Designing a minibinder for a HicB-like antitoxin

The target is a HicB-like antitoxin domain-containing protein from Pseudomonadota.

Target sequence: MRYPVLIEAGDERTAWGVVVPDLPGCFSAADTLEDALSAAEEAALAWIDAALDDGRSIPTPSAPQKIAAEASKDIRWILAYICIDPALLDDTIERVNISLPRRILARLDAQARAAGESRSSYIAHLAALG

Starting binder sequence: SSEEEIRRRESRQFLKNIKRQIRRHNRRLRRAGGSPEEVERLRQKLKKKYRSKLERFGYEVPEQ

The predicted pose of the binder on its target:
Amino acid sequence: MRYPVLIEAGDERTAWGVVVPDLPGCFSAADTLEDALSAAEEAALAWIDAALDDGRSIPTPSAPQKIAAEASKDIRWILAYICIDPALLDDTIERVNISLPRRILARLDAQARAAGESRSSYIAHLAALG
Amino acid sequence: SSEEEIRRRESRQFLKNIKRQIRRHNRRLRRAGGSPEEVERLRQKLKKKYRSKLERFGYEVPEQ
């Protein structure tokens, strides 16, 4: 899935900036273009995770023509795209079987209990933190 | 609950993500051999850019 982004070019004094118009308030900055785009993907995933946790729907990407019209309002904007793996937007439950050393499983369960969570909930919590 | 409450909650979440992003970029620079002075300059440069974005889009801007 590709979301259009608007980029402000950086220089020696000013960081690169990236905005994701379809995700209100989703933006990133970095010292290079590549890092700024990577940071925008991470920011988009964090935005999506927060929206899903709140039970909100995820905005679909806008048509390129709409975003290109927005970009034309300021010559400094560069139009590009970020990619989000569609699997990371799928909030449906899947049962999985895993094999762990007993000592590691004991640690996992102790941590889940300390956090007041089930094993499955705690595993999901760790993965979402990154 | 109002639109202002929703925007405040969104601002707090964005600030958490911004802090995470700044830490990741600074860590990457240190691993590439960046001096403490270079890491601090990068941190301030990124903070300035994120502050500008928050202001432009009408989100709360932290005092620090």
């Amino acid at each position: 899935m590709r979301y259009p982004v608007l980029i402000e070019a950086g220089d020696e004094r000013t960081a690169w900036g990236v905005v994701v118009p379809d995700l209100p308030g989703c933006f990133s900055a970095a010292d290079t273009l590549e890092d700024a785009l990577s940071a925008a993907e991470e920011a988009a995933l964090a935005w999506i995770d927060a929206a899903l946790d709140d039970g909100r729907s995820i905005p679909t990407p806008s048509a390129p023509q709409k975003i290109a019209a927005e970009a034309s309002k300021d010559i400094r904007w560069i139009l590009a795209y970020i990619c989000i793996d569609p699997a990371l937007l799928d909030d449906t439950i899947e049962r999985v079987n895993i094999s762990l050393p007993r000592r590691i499983l004991a640690r996992l369960d102790a941590q889940a209990r300390a956090a007041g969570e089930s094993r499955s909930s705690y595993i999901a919590h760790l993965a979402a933190l990154g | 609950s109002s639109e202002e409450e929703i925007r405040r909650r969104e601002s707090r979440q964005f600030l958490k993500n911004i802090k995470r992003q700044i830490r990741r970029h600074n860590r990457r620079l240190r691993r590439a051999g960046g001096s403490p002075e270079e890491v601090e300059r990068l941190r301030q440069k990124l903070k300035k850019k994120y502050r500008s974005k928050l202001e432009r889009f009408g989100y709360e801007v932290p005092e620090q």

All structures and changes in binding described here are computed predictions, and none has been measured.

1. Problem: With the starting binder as the baseline, what do His25Tyr in helix 1 and Lys49Tyr in helix 2 do together? Solution: By the model, the candidate is about as likely to bind. Tyr25 hydrogen-bonds to the target backbone at Asp31 instead of Ala29. Tyr49 trades lysine's salt bridge with target Glu8 for a hydrogen bond and loses the bond to the target's Ala15 backbone. Gains and losses may cancel, and neither replacement is kept.

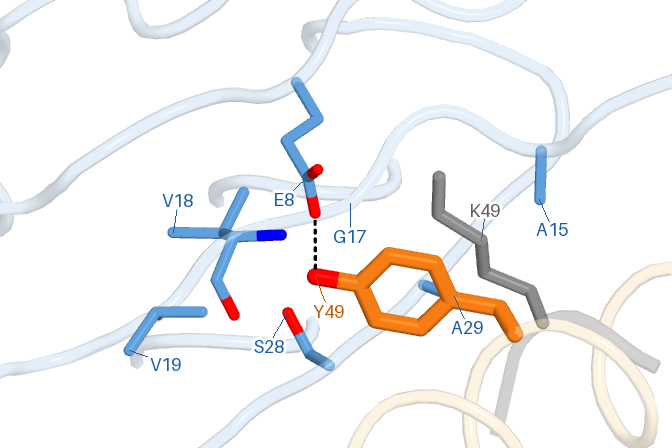
Lys49Tyr is shown near target Glu8, Ala15, Gly17 and Ala29, with the old side chain gray, the new one orange and target residues blue. Throughout, dashed lines are the polar contacts of just the one model drawn; the description keeps to bonds found in a majority of the models.

2. Problem: What follows from Arg20Lys in helix 1 with Phe57Val in helix 2? Solution: The model makes binding less likely, so the baseline stays. Binder Arg20 has no steady partner, while Phe57 rests against target Val19. Valine may be too short to fill that place, but the candidate cannot be positioned reliably on the target, so its contacts offer no explanation.

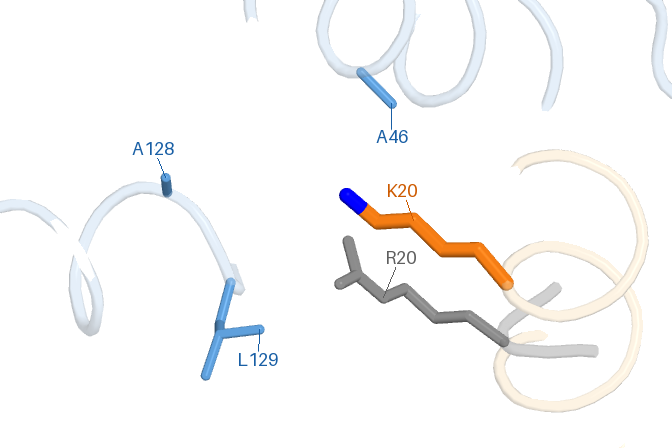
Arg20Lys is shown with target Ala46, Ala128 and Leu129.

3. Problem: How does Leu46Tyr, in helix 2, fare alone? Solution: This candidate is less likely to bind, by the model, and is dropped. Leu46 lies against target Ala29 and Ala30. A larger ring with a polar tip may fit poorly against these small residues, though no dependable structure of the complex is available to show it.

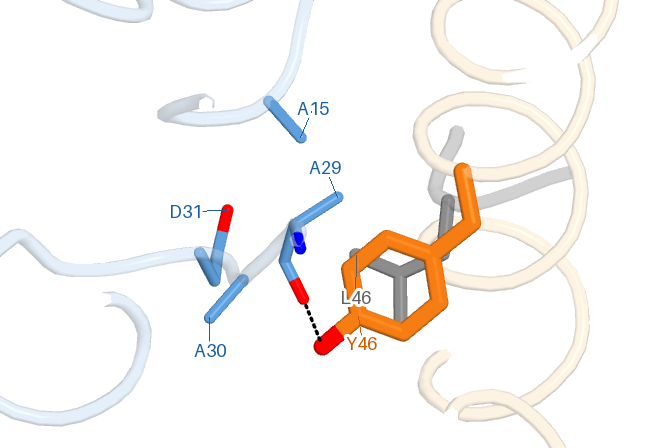
Leu46Tyr is shown with target Ala15, Ala29, Ala30 and Asp31.

4. Problem: What does Lys48Arg in helix 2 change? Solution: The modelled likelihood of binding hardly moves. Lys48 has no lasting contact, whereas Arg48 hydrogen-bonds to the backbone of target Arg13, and binder Arg56 gains a salt bridge with target Asp74. Extra polar contacts need not pay, perhaps because they displace similar ones with water. The replacement is not adopted here.

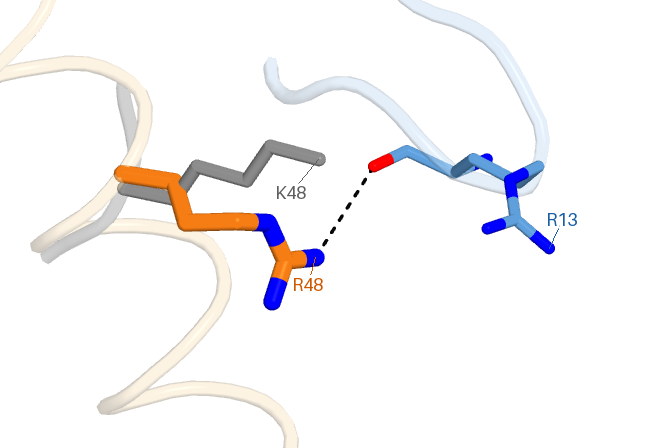
Lys48Arg is shown beside target Arg13.

5. Problem: What is the effect of Lys53Phe, also in helix 2? Solution: The candidate is far more likely to bind, by the model, and becomes the baseline. Lys53 forms a salt bridge with target Glu8 and touches target Phe27. Phe53 gives up the bridge and covers Gly17, Val19 and Phe27 on the target's strands. Glycine has no side chain, so it plausibly leaves room for a flat ring to bury itself beside nonpolar neighbours. Elsewhere, binder Arg9, Lys49 and Tyr59 gain contacts with target Asp54, Gly17 and Phe27, respectively.

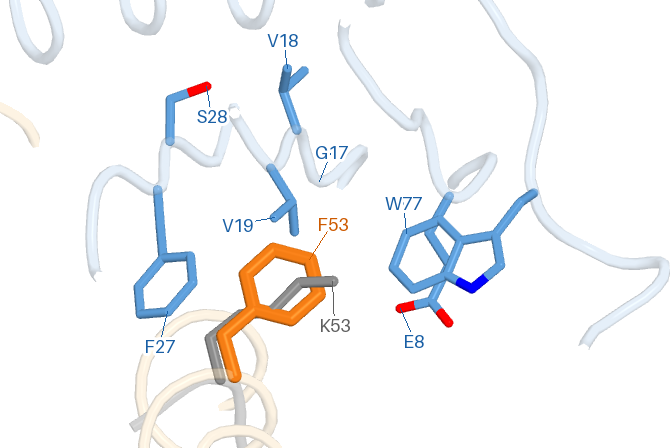
Lys53Phe is shown with target Glu8, Gly17, Val19 and Phe27.

6. Problem: How do His25Met in helix 1 and Phe57Leu in helix 2 compare with this baseline? Solution: Binding becomes less likely in the model, and both are set aside. Met25 loses histidine's hydrogen bond to the target's Ala29 backbone and finds no steady substitute. Leu57 still meets target Val19 but no longer target Phe27, and binder Tyr59 stops resting against target Gly25. Either replacement could account for the decline.

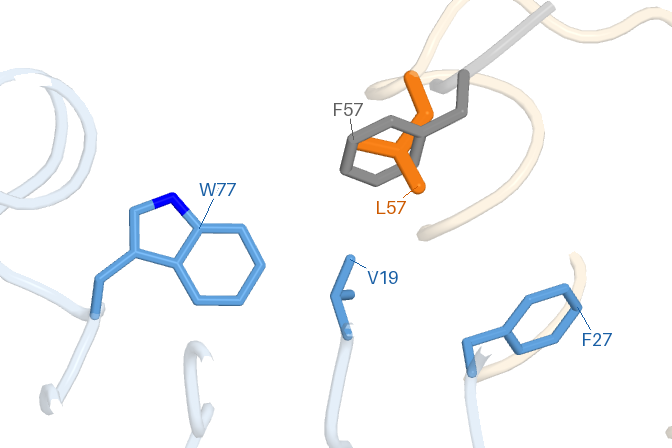
Phe57Leu is shown with target Val19, Phe27 and Trp77.

7. Problem: What happens when Arg28His in helix 1 joins Lys49Trp in helix 2? Solution: By the model, the pair is far less likely to bind, and the baseline holds. His28 lacks arginine's salt bridge with target Asp35. Trp49 reaches target Phe27, but has only a hydrogen bond to target Glu8 in place of a salt bridge, and loses the bond to the target's Ala15 backbone. Removing positive charges that face acidic residues is a plausible cause, though neither replacement is tested alone.

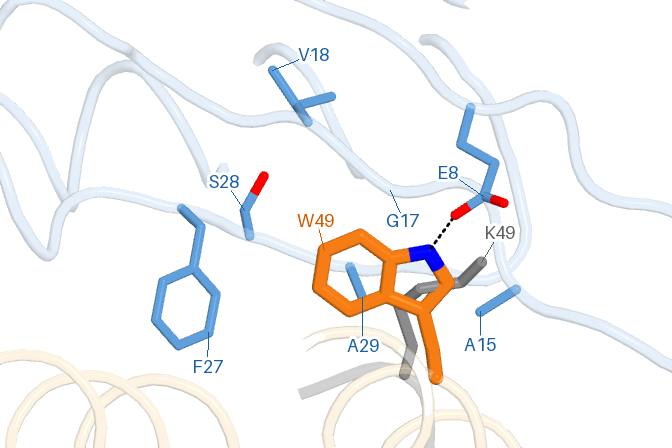
Lys49Trp is shown with target Glu8, Ala15, Gly17, Phe27 and Ala29.

8. Problem: Where do Leu42Glu and Phe53Gln, both in helix 2, leave the design? Solution: They leave it far less likely to bind, by the model, and are discarded. Leu42 leans on target Asp31, and Glu42 puts a negative charge beside that same acid, while binder Lys45 loses its salt bridge there. Gln53 keeps target Phe27 and bonds to the backbone of target Ser28, but uncovers target Gly17 and Val19. Charge repulsion and lost nonpolar burial may both contribute.

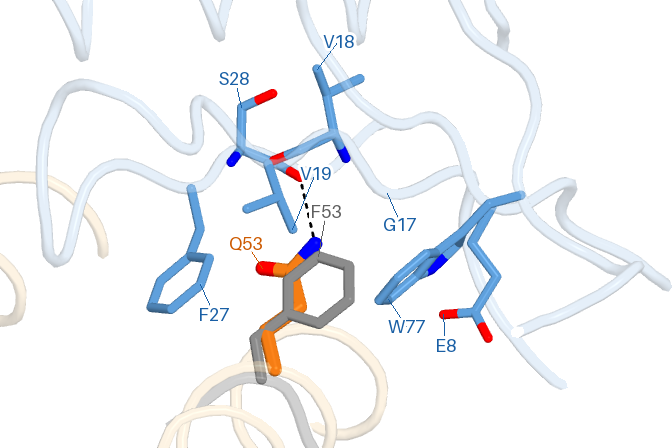
Phe53Gln is shown with target Gly17, Val19, Phe27 and Ser28.

9. Problem: What comes of Leu46His in helix 2 with Tyr59Leu in the loop after it? Solution: The model rates this candidate less likely to bind, so neither is kept. His46 stays against target Ala29 and Ala30 and adds a hydrogen bond to target Asp31. Leu59 retains target Phe27 but loses tyrosine's contact with target Gly25, including the backbone hydrogen bond. Salt bridges from binder Arg28 and Lys45 also disappear, and these losses may together outweigh the new bond.

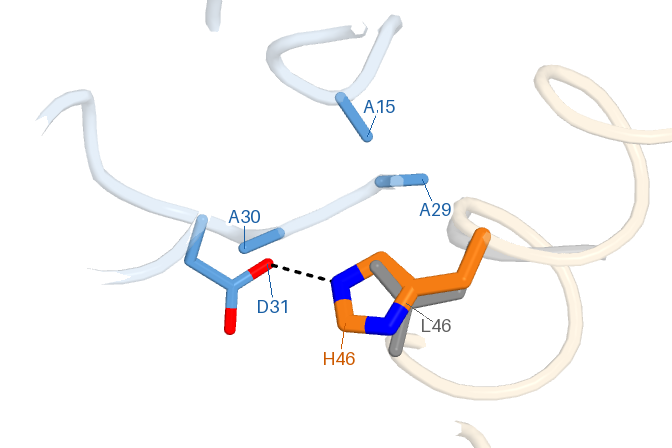
Leu46His is shown with target Ala15, Ala29, Ala30 and Asp31.

10. Problem: How does Gln13Arg in helix 1 work alongside Lys48Arg in helix 2? Solution: Together they make binding more likely, by the model, and both enter the baseline. Binder Arg13 keeps glutamine's contact with target Ala50 and adds a salt bridge to target Asp54, which binder Arg9 gives up, though it also nears the positive target Arg56. Arg48, unlike the lysine, lies along target Arg13 and Thr14 and bonds to the former's backbone despite their like charges. Lys48Arg makes little difference on the earlier baseline, so the gain may come from Gln13Arg or from the combination.

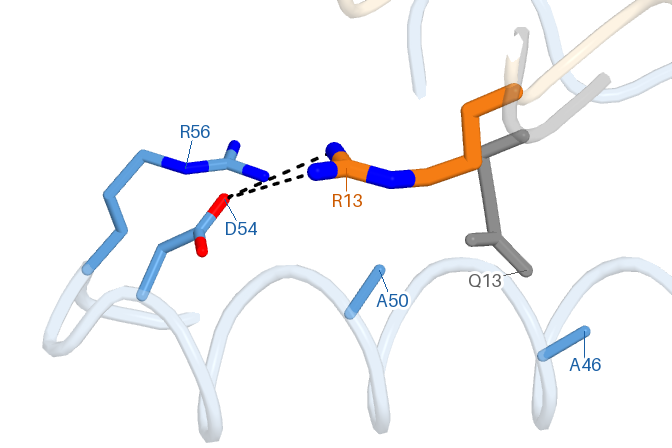
Gln13Arg is shown with target Ala46, Ala50, Asp54 and Arg56.

11. Problem: What if that helix 1 position changes again, through Arg13His? Solution: The candidate is about equally likely to bind in the model, and arginine stays. His13 keeps the contact with target Ala50 while shedding both the salt bridge to target Asp54 and the closeness to target Arg56. The attraction and repulsion may roughly balance, and the bridge appears dispensable.

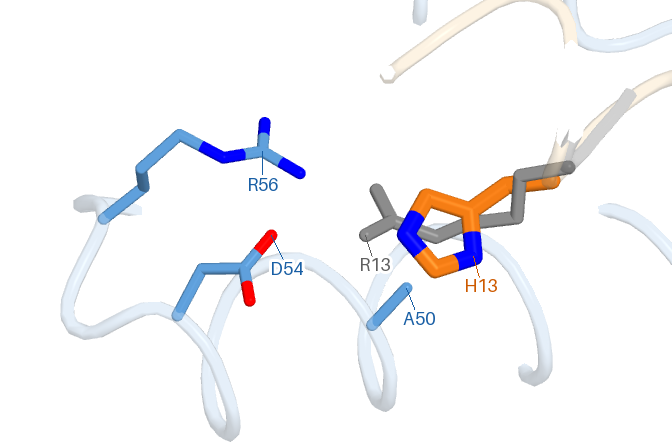
Arg13His is shown with target Ala50, Asp54 and Arg56.

12. Problem: What does Phe14Ala do in helix 1? Solution: By the model, the design is more likely to bind, and it becomes the baseline. Phe14 touches target Pro24, Gly25 and Trp47, whereas Ala14 touches only Gly25. The contacts alone do not explain the gain. One possibility is that the ring crowds this target loop and a small side chain lets the helix sit more comfortably.

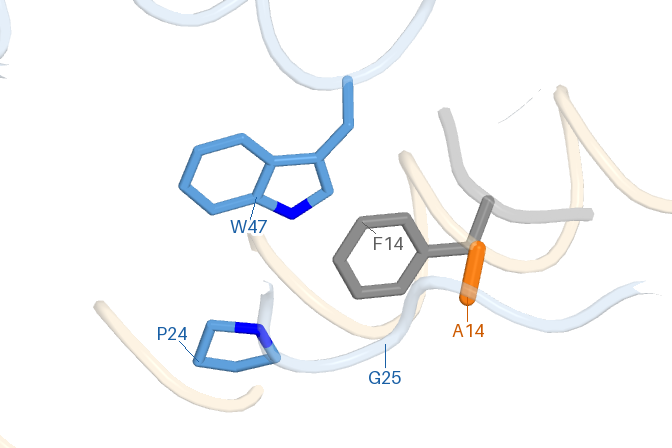
Phe14Ala is shown with target Pro24, Gly25 and Trp47.

13. Problem: How does the design respond to Arg24Val in helix 1? Solution: Its predicted chance of binding is essentially unchanged, so the baseline stands. Arg24 forms a salt bridge with Glu42 on a target helix, and Val24 has no steady contact. That bridge seems to contribute little, as is common for charge pairs exposed to water.

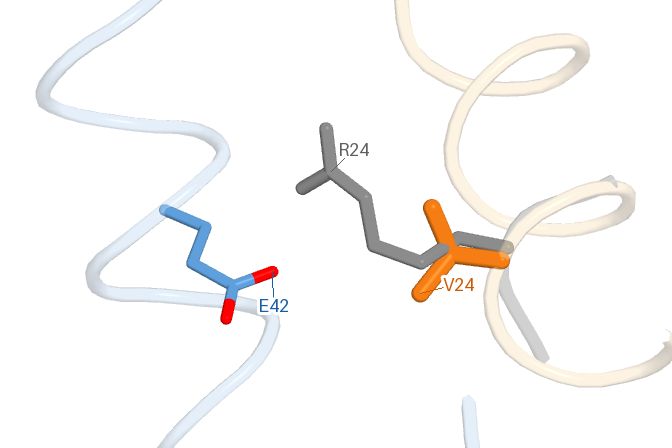
Arg24Val is shown beside target Glu42.

14. Problem: What results from Glu10Met in helix 1 and Lys49Val in helix 2? Solution: This pairing is less likely to bind, by the model, and is not carried forward. Glu10 rests against target Pro24, which Met10 only grazes. Val49 meets target Thr14, Ala15 and Ala29, but loses lysine's salt bridge with target Glu8 and its bonds to the target backbone at Ala9 and Ala15. Binder Lys45 loses backbone bonds too. The broken polar network is a likely cause, although Glu10Met may share responsibility.

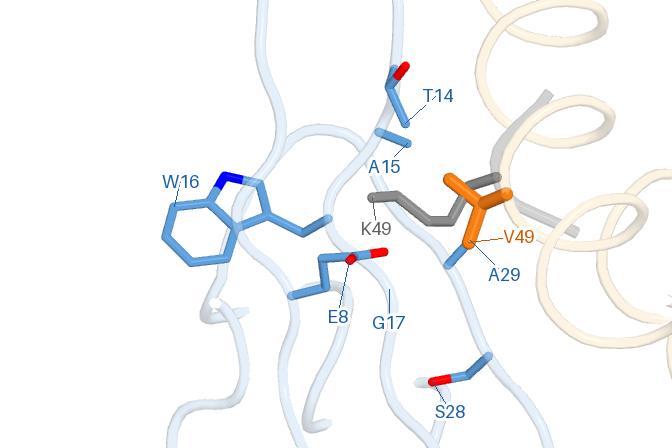
Lys49Val is shown with target Glu8, Thr14, Ala15 and Ala29.

15. Problem: How do His25Val in helix 1 and Phe57Ile in helix 2 fare? Solution: The model finds binding less likely, and the baseline is retained. Valine's side chain cannot make histidine's hydrogen bond to the target's Ala29 backbone. Ile57 touches only target Phe27, where Phe57 also spans target Val19 and Trp77. Either loss could matter, and both new side chains branch close to the backbone, which helices tend to disfavor.

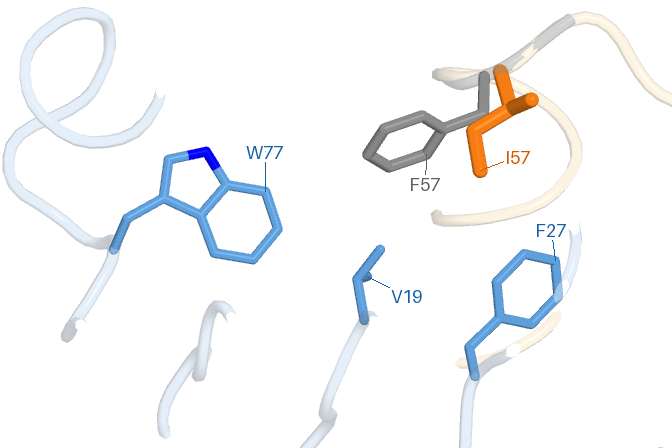
Phe57Ile is shown with target Val19, Phe27 and Trp77.

16. Problem: What is the effect of Arg24Phe in helix 1? Solution: Binding is about as likely as before, by the model, and the replacement is left out. The salt bridge with target Glu42 goes, and the ring finds no lasting partner. Taken with the valine candidate, this suggests that binder position 24 is tolerant and offers little nonpolar surface to cover.

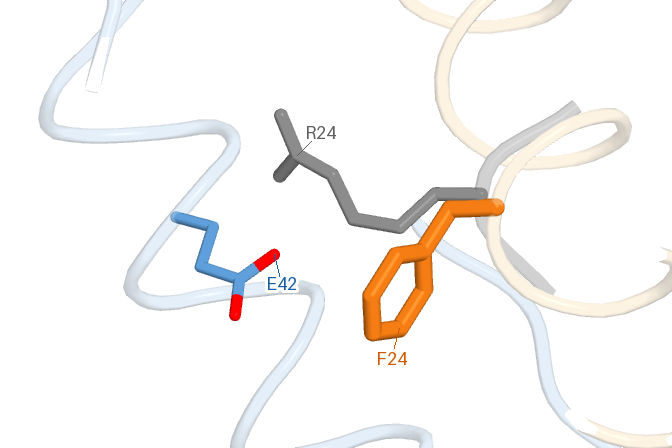
Arg24Phe is shown beside target Glu42.

17. Problem: What does Ala14Ser change in helix 1? Solution: The model sees no real change in the likelihood of binding, so alanine stays. Ser14 keeps alanine's contact with target Gly25 and adds a hydrogen bond to its backbone. Since the two perform alike and alanine outperforms phenylalanine, small size seems to matter more here than polarity.

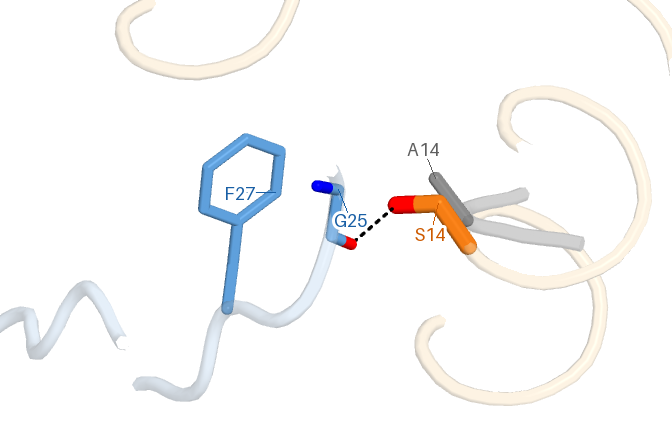
Ala14Ser is shown with target Gly25 and Phe27.

The best design overall carries Gln13Arg, Phe14Ala, Lys48Arg and Lys53Phe. By the model, it is far more likely to bind than the start, and its interface is predicted with confidence.

Final binder sequence: SSEEEIRRRESRRALKNIKRQIRRHNRRLRRAGGSPEEVERLRQKLKRKYRSFLERFGYEVPEQ

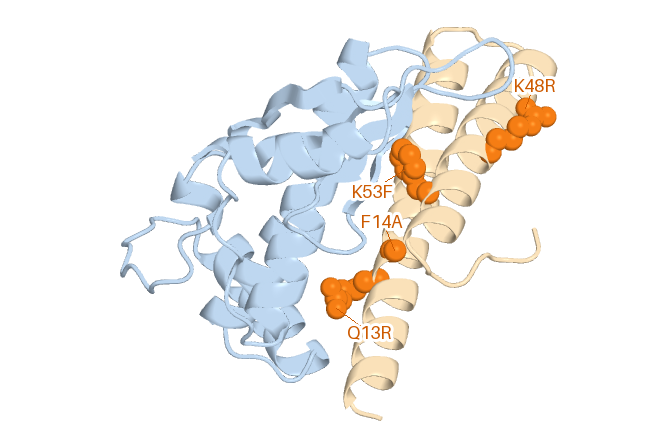
The whole final complex is shown with the target pale blue, the binder pale orange and side chains that differ from the start as orange spheres.

The predictions most clearly favor phenylalanine at binder position 53, covering the target's strands around Gly17, Val19 and Phe27, and a small residue at position 14, facing target Gly25. They also prefer leucine to tyrosine at position 46, against target Ala29 and Ala30. Arginines at 13 and 48 help as a pair, though histidine serves about as well at 13, and position 24 accepts quite different side chains.

Evidence from paired replacements is less direct. It favors keeping binder Phe57 on the nonpolar patch, Lys49 and Arg28 opposite target Glu8 and Asp35, and side chains at 25 and 59 that can hydrogen-bond to the target backbone, with tyrosines at 25 and 49 tolerated together. Binder Lys45 and Tyr50 also grip the target in the model but are never varied. The predictions advise against a bulky ring at 14 or a polar residue at 53 and, more tentatively, against a smaller aliphatic residue at 57 or an acid at 42 beside target Asp31.